The binder covers a surface of the Rho termination factor N-terminal domain-containing protein from an unclassified Cellulosilyticum, where a loop and neighboring helices present lysines on one side and acidic residues on the other. The binder is an antibody Fv, with VH and VL each numbered sequentially.

Target: MIIKALAKISIRQNGEIVTYVNGQEFEVSEEDAKRLIVLKVAENLDEANHNGQDNNNGYQDGDGYLSVKELEKMKKQDLVDYANTIGLELDFATKQPDLVHAITDYIEELNDDQL

Starting design: VH: DVQLQESGPSLVKPSQTLSLTCSVTGDSVSDRDWSWIRKFPGNRLEYMGFVDYQGQAYYNPSLKSRISITRDTSKNQYYLDLNSVTTEDTATYYCANDYGDYWGQGTLVTVSA VL: DIVLTQSPATLSVTPGNSVSLSCRASQSIRSYLHWYQQKSHESPRLLIKYATTLESGIPSRFSGSGSGTDFTLSINSVETEDFGMYFCQQSRTTSDTFGGGTKLEIK

Modelled complex:
């Protein structure tokens, strides 16, 4: 299934971590595509040719990841799923505020490593 | 405004079950993680466990065999049950949101013959 | 279990002076460290979350620093209302722990 990234996504494909950036089209399994679309970090190209608008729905921070405000609105399962999309494995037993903090802390590490 | 209020007995005999209720107003018990914390004489705090937004409970390993944390979303309450209490379970018990602005007033529970 | 060691156990200070309270973890807890104040006959009050983030409504004379294993709560120009117990809490694991506390008292 071919989908378009709406945020920065890191997924395991063929044993390797592959990163997709906002606006990038890529192919994944149907199960992964459904998850990413439910998280609103990707869109299905088959659903819309283009509804004729630049729909920046407020996901993005200036670094292409979800913002702290958006993460704080998410339920624990969605936070764990989002973390997986950017290469972070989290324990579901972790409390919701700690999941948000873990994700933002990890994003800061990713940004520091980009040189 | 969110408020938490503990209720239950102030005196429990050894070997009995300590049962406490936390009543939540101003927020839904199904929207957050809610914890039980106790303070012993001598100002030592112990995190007992929490119940998550789906109703799954997580416990301090030192209490795991004796503790149960449950909730009732229709009453907007969550509960502590601590089995087989001893005098070492004498403490002030708090309900709270993690790591939050909201703590109950605390209820002193004395375990004594 | 992650052990949090607070020091000193008691800190005597004249109002107007500044103080620092220490919390040390037995292993890295990154930034998963929270600070509470508890006065006599009151419930704990969150001051600082995630080592450095000042909770809304807390006076700016409070600040937190550190990461990993060494953490500090600083109170600039202590006021009479600041006397009481201070606790750190870690949330790095699902089995949270508290430090033993520091009593801040008038000299």
């Amino acid at each position: 299934m071919i989908i378009k990234a709406l945020a920065k996504i890191s997924i395991r494909q063929n044993g390797e971590i592959v990163t997709y950036v906002n606006g990038q089209e890529f192919e994944v399994s149907e199960e992964d595509a459904k998850r990413l679309i439910v998280l609103k970090v990707a869109e299905n190209l088959d659903e819309a040719n283009h509804n004729g608008q630049d729909n920046n729905n407020g996901y993005q921070d200036g670094d292409g990841y979800l913002s702290v405000k958006e993460l704080e609105k998410m339920k624990k399962q969605d936070l764990v799923d989002y973390a997986n999309t950017i290469g972070l494995e989290l324990d579901f037993a972790t409390k919701q505020p700690d999941l948000v903090h873990a994700i933002t802390d990890y994003i800061e590490e990713l940004n520091d490593d980009q040189l | 405004d969110v408020q938490l209020q503990e209720s239950g007995p102030s005196l429990v005999k050894p070997s009995q079950t300590l049962s406490l209720t936390c009543s939540v107003t101003g927020d839904s018990v199904s929207d957050r993680d809610w914890s039980w914390i106790r303070k012993f004489p001598g100002n030592r705090l112990e995190y007992m466990g929490f119940v998550d937004y789906q109703g799954q409970a997580y416990y301090n390993p030192s209490l795991k065999s004796r503790i149960s944390i449950t909730r009732d979303t229709s009453k907007n309450q969550y509960y502590l049950d601590l089995n087989s209490v001893t005098t070492e379970d004498t403490a002030t018990y708090y309900c709270a949101n993690d790591y939050g602005d909201y703590w109950g007033q605390g209820t002193l529970v004395t375990v004594s013959a | 279990d992650i052990v949090l060691t607070q020091s000193p156990a008691t800190l005597s200070v004249t109002p107007g002076n500044s103080v620092s309270l220490s919390c040390r973890a037995s292993q890295s807890i990154r930034s998963y460290l929270h600070w509470y104040q508890q006065k006599s006959h009151e419930s704990p009050r969150l001051l600082i979350k995630y080592a450095t983030t000042l909770e809304s409504g807390i006076p700016s004379r409070f600040s937190g620093s550190g990461s990993g294993t060494d953490f500090t709560l600083s109170i600039n120009s202590v006021e009479t209302e600041d006397f009481g117990m201070y606790f750190c809490q870690q949330s790095r694991t699902t089995s949270d722990t508290f430090g033993g506390g520091t009593k801040l008292e008038i000299k």

At the outset, VH faces target K75, K76 and K95, while VL follows the helix from target P97 to E109. Structures and binding outcomes alike are computed predictions, not measurements. Each variant is built on, and compared with, the best design so far: the incumbent.

## Variant 1: VH D33→Y

VH D33→Y reduces predicted binding. In CDR-H1, the aspartate lies against target K95 and hydrogen-bonds to the backbone of Q96. The variant cannot be placed reliably, but a bulky, neutral ring plausibly suits this lysine-rich spot poorly.

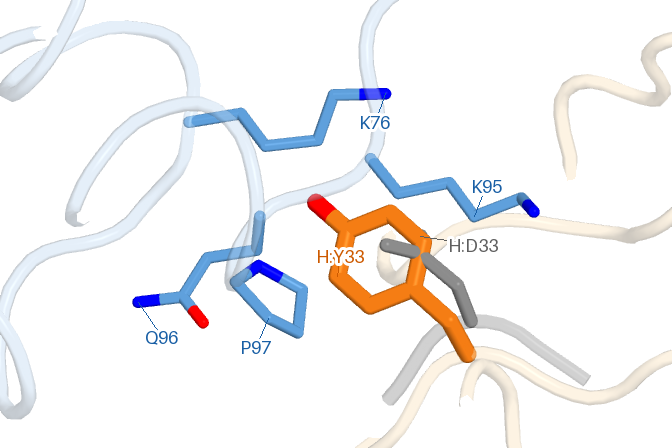
VH D33→Y overlaid on the earlier pose near target K76, K95 and Q96, with the old side chain gray, the new one orange and target residues blue. Here and below, any dashes link polar atoms that lie close in one sampled model; the text follows the consensus of the predictions, so the two can differ.

## Variant 2: VH F50→L / VL Y50→I

VH F50→L / VL Y50→I pushes predicted binding downward. VH F50 rests on target K95, while VL Y50 hydrogen-bonds to target P97 and D98 and lies against H101. With both rings gone, the pose is uncertain, and neither substitution can be blamed individually.

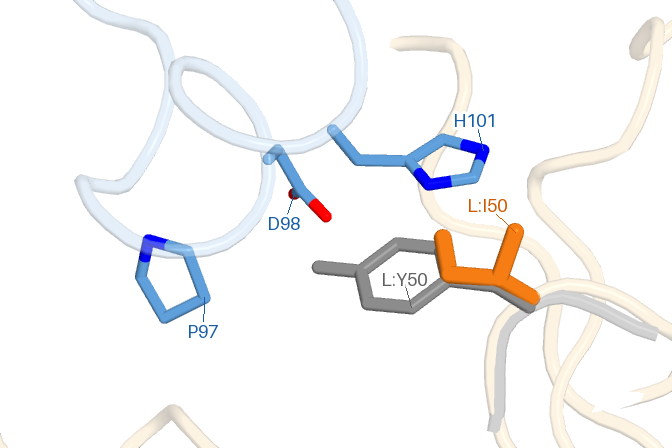
VL Y50→I overlaid on the earlier pose beside target P97, D98 and H101.

## Variant 3: VL Y50→R

Introducing VL Y50→R lowers the predicted affinity. Arginine in CDR-L2 could in principle pair with target D98, yet no dependable pose emerges. A flexible, charged chain probably cannot reproduce the tyrosine's combination of ring packing and well-placed hydrogen bonds.

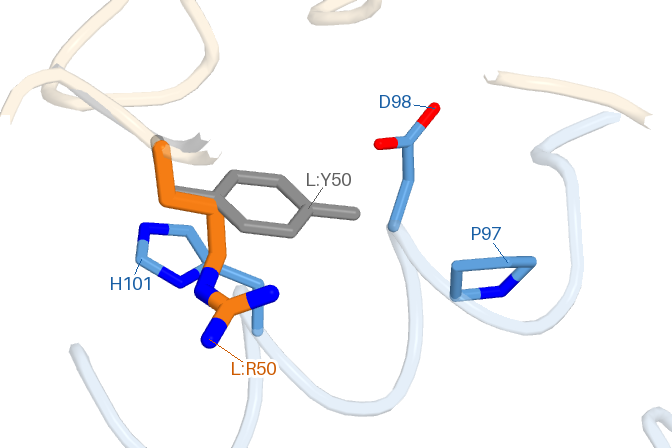
VL Y50→R overlaid on the earlier pose beside target P97, D98 and H101.

## Variant 4: VH F50→L

The VH F50→L variant is predicted to bind less tightly than the incumbent. Even alone, this CDR-H2 substitution leaves the binder's placement unresolved. Leucine is hydrophobic too, so target K95 may need a flat ring to lie against.

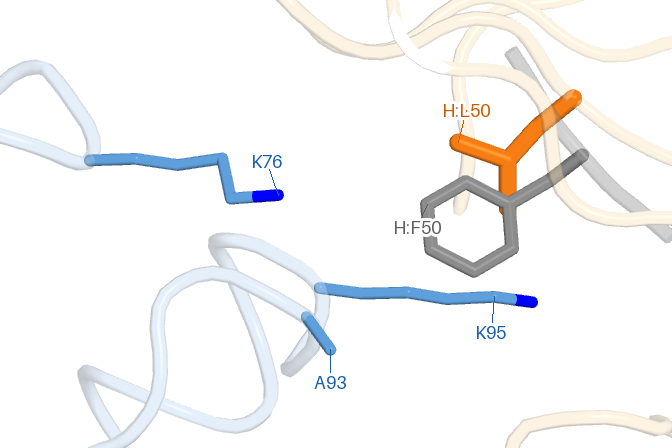
VH F50→L near target K76, A93 and K95.

## Variant 5: VL Y32→F

In the VL Y32→F variant, the modeled hold on the target is stronger. The CDR-L1 ring still covers target D98, H101 and A102, but loses its hydrogen bond to the A102 backbone. VH Y47 and D98 also give up contacts with target K95. These losses do not explain the gain, although the hydroxyl appears dispensable. F32 is carried forward.

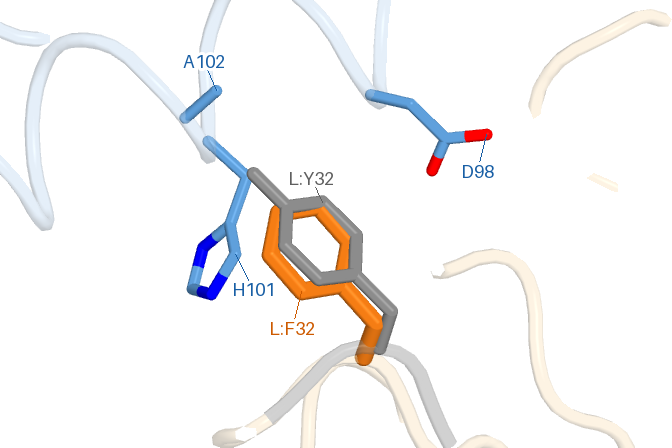
VL Y32→F against target D98, H101 and A102.

## Variant 6: VH F50→H / Y99→W

VH F50→H / Y99→W boosts predicted binding. Where phenylalanine lay across target A93, T94 and K95, histidine keeps a ring against K95 and adds a hydrogen bond to the A93 backbone. In CDR-H3, tryptophan rests on target P97 as tyrosine did. Elsewhere, VH R32 bonds to target Q96 and VH D98 regains contact with K95. The new hydrogen bonds may help, but credit belongs to the pair, and both substitutions stay.

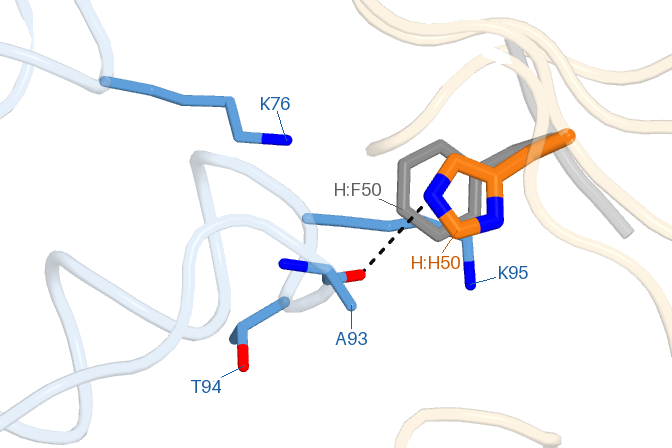
VH F50→H beside target A93, T94 and K95.

## Variant 7: VH W99→K

VH W99→K moves predicted binding upward. Lysine lies against target P97 just as tryptophan does, so the contacts offer no clear reason. The proline apparently needs no aromatic partner, and K99 joins the incumbent.

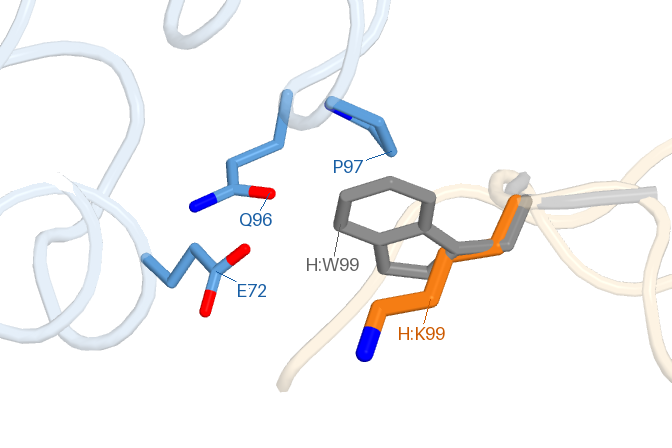
VH W99→K near target E72, Q96 and P97.

## Variant 8: VL F32→Q

Introducing VL F32→Q sharply lowers the predicted affinity. Phenylalanine spans target D98, H101 and A102, whereas glutamine meets only H101. VH D31 and D33 also lose hydrogen bonds to target K75 and Q96. This face of the helix seems to require a broad nonpolar surface.

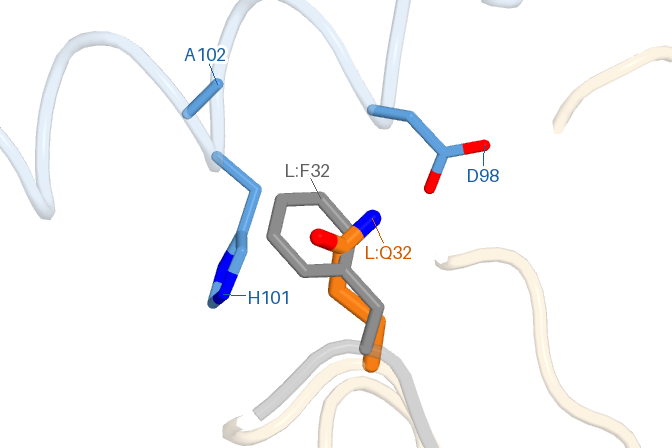
VL F32→Q beside target D98, H101 and A102.

## Variant 9: VH D31→Y / D33→E

The VH D31→Y / D33→E variant is expected to bind less tightly than the incumbent. Y31 forfeits the salt bridge and backbone hydrogen bond with target K75. E33 preserves the aspartate's contacts, which by now include a salt bridge to target K76. VH R32, H50 and D52 also lose polar contacts. Losing the K75 pairing is a plausible cause, though the longer E33 may disturb its neighbors.

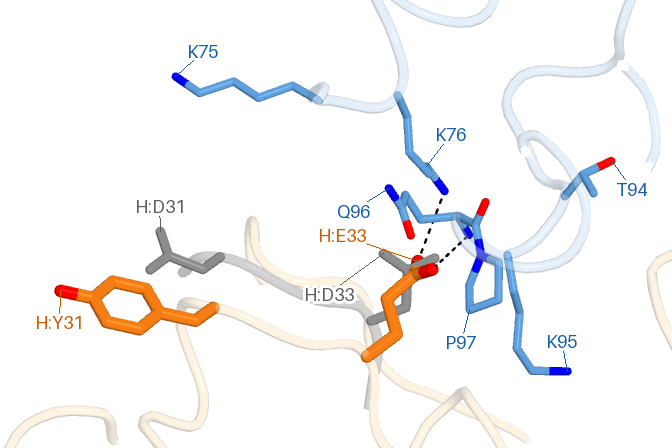
VH D31→Y / D33→E near target K75, K76, K95 and Q96.

## Variant 10: VL R30→N

With VL R30→N, the modeled hold is much weaker. This CDR-L1 arginine forms salt bridges with target D105 and E109, while the short, neutral asparagine makes no lasting contact. VH R32 also releases target Q96. Reach and positive charge both seem valuable at this acidic edge.

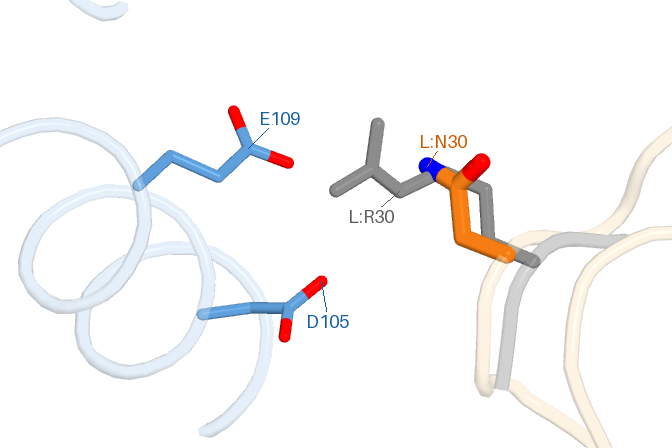
VL R30→N opposite target D105 and E109.

## Variant 11: VL Y50→F

VL Y50→F reduces predicted binding. The ring remains against target H101, but the hydrogen bonds to the P97 and D98 backbone and the D98 side chain disappear. Unlike the hydroxyl at VL 32, this one appears to earn its place.

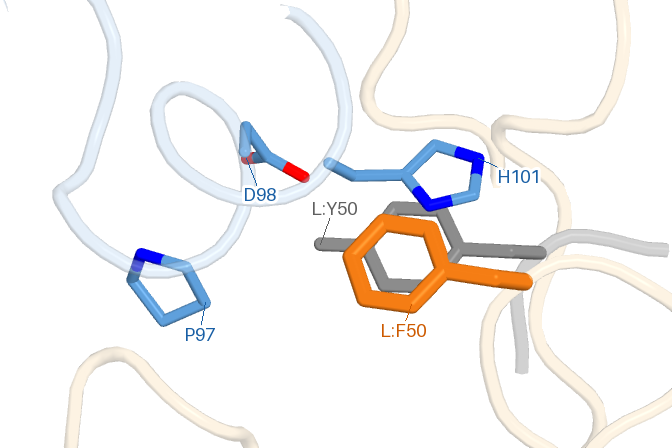
VL Y50→F beside target P97, D98 and H101.

## Variant 12: VH Y53→D / VL S31→T

VH Y53→D / VL S31→T pushes predicted binding upward. In CDR-H2, tyrosine lay against target K75 and K76, which aspartate only grazes. Threonine retains serine's hydrogen bond to target H101, while VH D31, R32 and D98 each shed a contact. Longer-range attraction between D53 and the lysines could explain the gain, but neither substitution is tested alone. Both are kept.

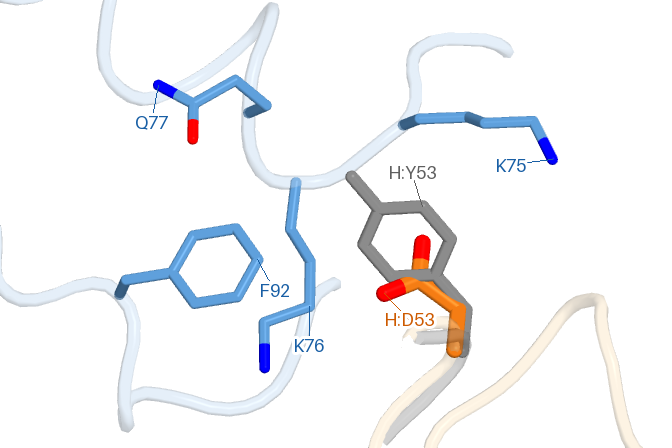
VH Y53→D near target K75, K76 and Q77.

## Variant 13: VH Y58→L / VL R30→Q

Introducing VH Y58→L / VL R30→Q lowers the predicted affinity. Leucine keeps the tyrosine's contact with target A93, but glutamine drops arginine's remaining salt bridge, to target D105. VH D33, H50 and D52 lose polar contacts, although VH R32 recovers target Q96. The missing charge fits the R30→N result, without clearing the leucine.

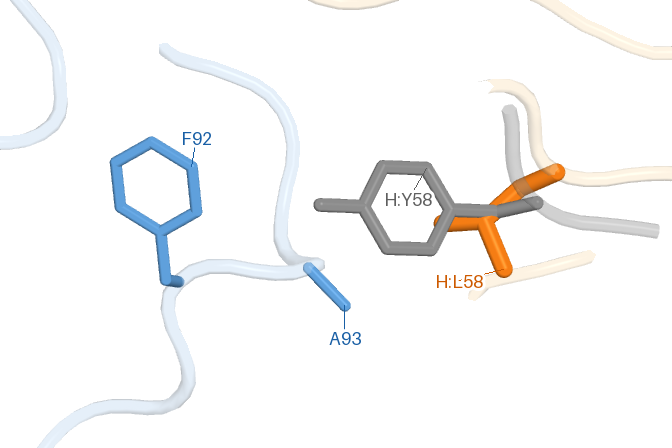
VH Y58→L beside target F92 and A93.

## Variant 14: VH D31→E / Q54→I

The VH D31→E / Q54→I variant is predicted to bind about as tightly as the incumbent. Either acid pairs with target K75, and neither residue at VH 54 engages the target consistently. The incumbent stays.

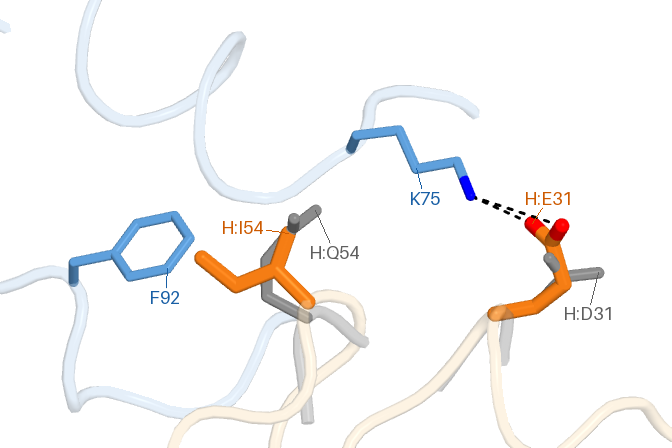
VH D31→E / Q54→I near target K75 and F92.

## Variant 15: VH D33→Q / VL R30→L

In the VH D33→Q / VL R30→L variant, the computed hold is far weaker. The substitutions remove the charges that pair with target K76 and D105, and no trustworthy pose remains. Losing anchors on both sides probably explains the large drop, though their shares are unknown.

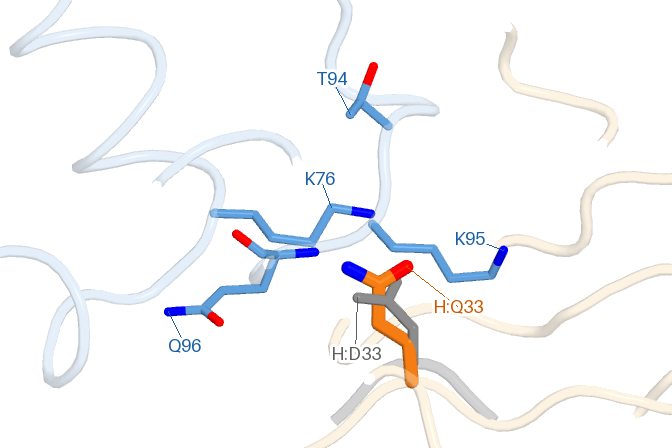
VH D33→Q overlaid on the earlier pose near target K76, K95 and Q96.

## Variant 16: VL Y50→L

VL Y50→L greatly reduces predicted binding. Leucine still touches target H101 but cannot hydrogen-bond to P97 or D98, and new contacts from VH R32, D52 and Y58 do not compensate. The drop is larger than with phenylalanine, suggesting that the ring matters as well as the hydroxyl.

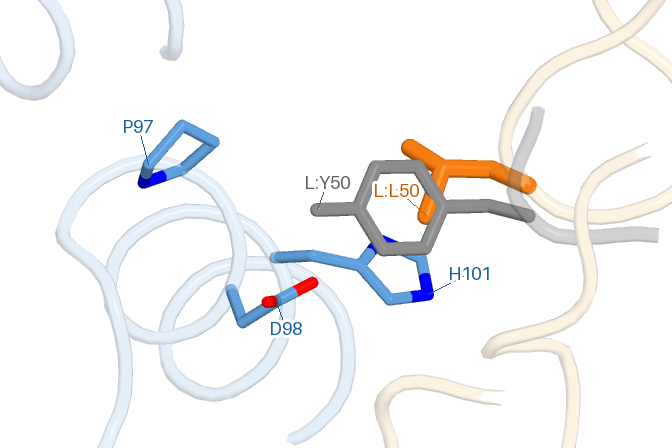
VL Y50→L beside target P97, D98 and H101.

## Variant 17: VH D53→N

VH D53→N sends predicted binding downward. Both residues merely brush target K75 and K76, with asparagine also nearing F92. VH D98 regains contact with target K95, while VH D33 loses its bond to Q96. Since the two side chains are similar in size, negative charge is the likely advantage, even without a salt bridge.

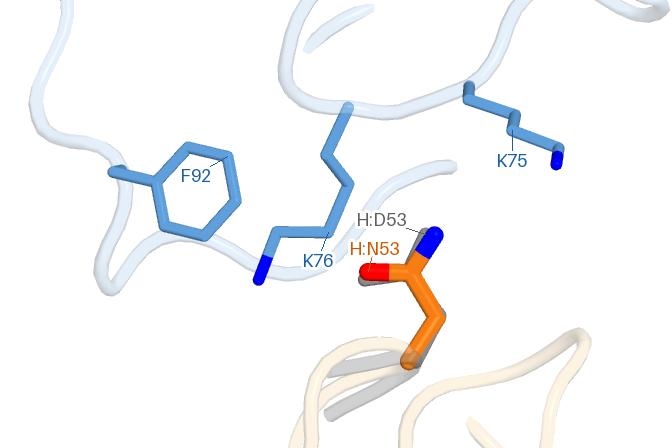
VH D53→N near target K75, K76 and F92.

## Variant 18: VH D31→E

Introducing VH D31→E alone leaves the predicted affinity about the same. The salt bridge to target K75 survives, perhaps because a flexible lysine accommodates either length of acid. D31 is retained.

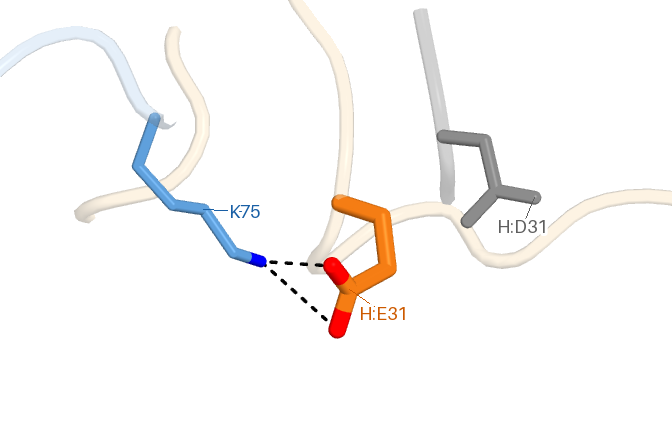
VH D31→E beside target K75.

## What the target wants

The best design is variant 12, which carries VH F50→H / Y53→D / Y99→K and VL S31→T / Y32→F relative to the start. It is predicted to bind far better than the starting design, with a confidently modeled interface.

Final design: VH: DVQLQESGPSLVKPSQTLSLTCSVTGDSVSDRDWSWIRKFPGNRLEYMGHVDDQGQAYYNPSLKSRISITRDTSKNQYYLDLNSVTTEDTATYYCANDKGDYWGQGTLVTVSA VL: DIVLTQSPATLSVTPGNSVSLSCRASQSIRTFLHWYQQKSHESPRLLIKYATTLESGIPSRFSGSGSGTDFTLSINSVETEDFGMYFCQQSRTTSDTFGGGTKLEIK

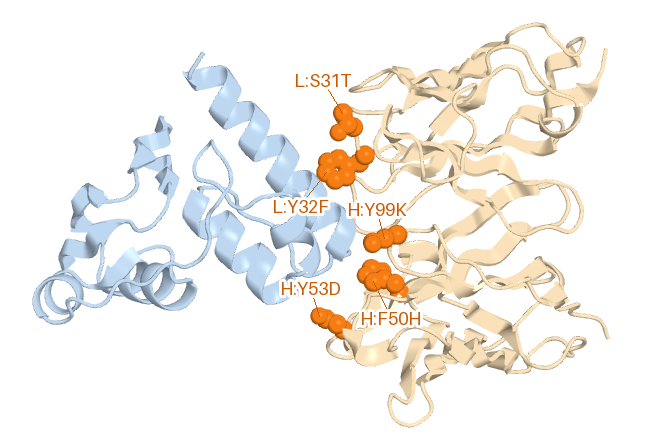
The final complex, with the target pale blue, the binder pale orange and side chains that differ from the start as orange spheres.

The predictions favor matching charges on both sides of the site. Acids at VH 31, 33 and 52 and VL 96 pair with target K75, K76 and K95, with VH D53 nearby, while VL R30 reaches target D105. Either aspartate or glutamate serves at VH 31.

Between these regions, the predictions favor rings: tyrosine with its hydroxyl at VL 50, phenylalanine at VL 32 across target D98, H101 and A102, and a ring at VH 50 against target K95, with histidine also bonding to A93. Lysine is preferred to tryptophan at VH 99, and VH 54 appears tolerant.

The changes to avoid, on these predictions, are neutralizing VL R30 or VH D53, putting a bulky ring at VH 33, and replacing the rings at VH 50, VL 32 or VL 50 with nonaromatic side chains.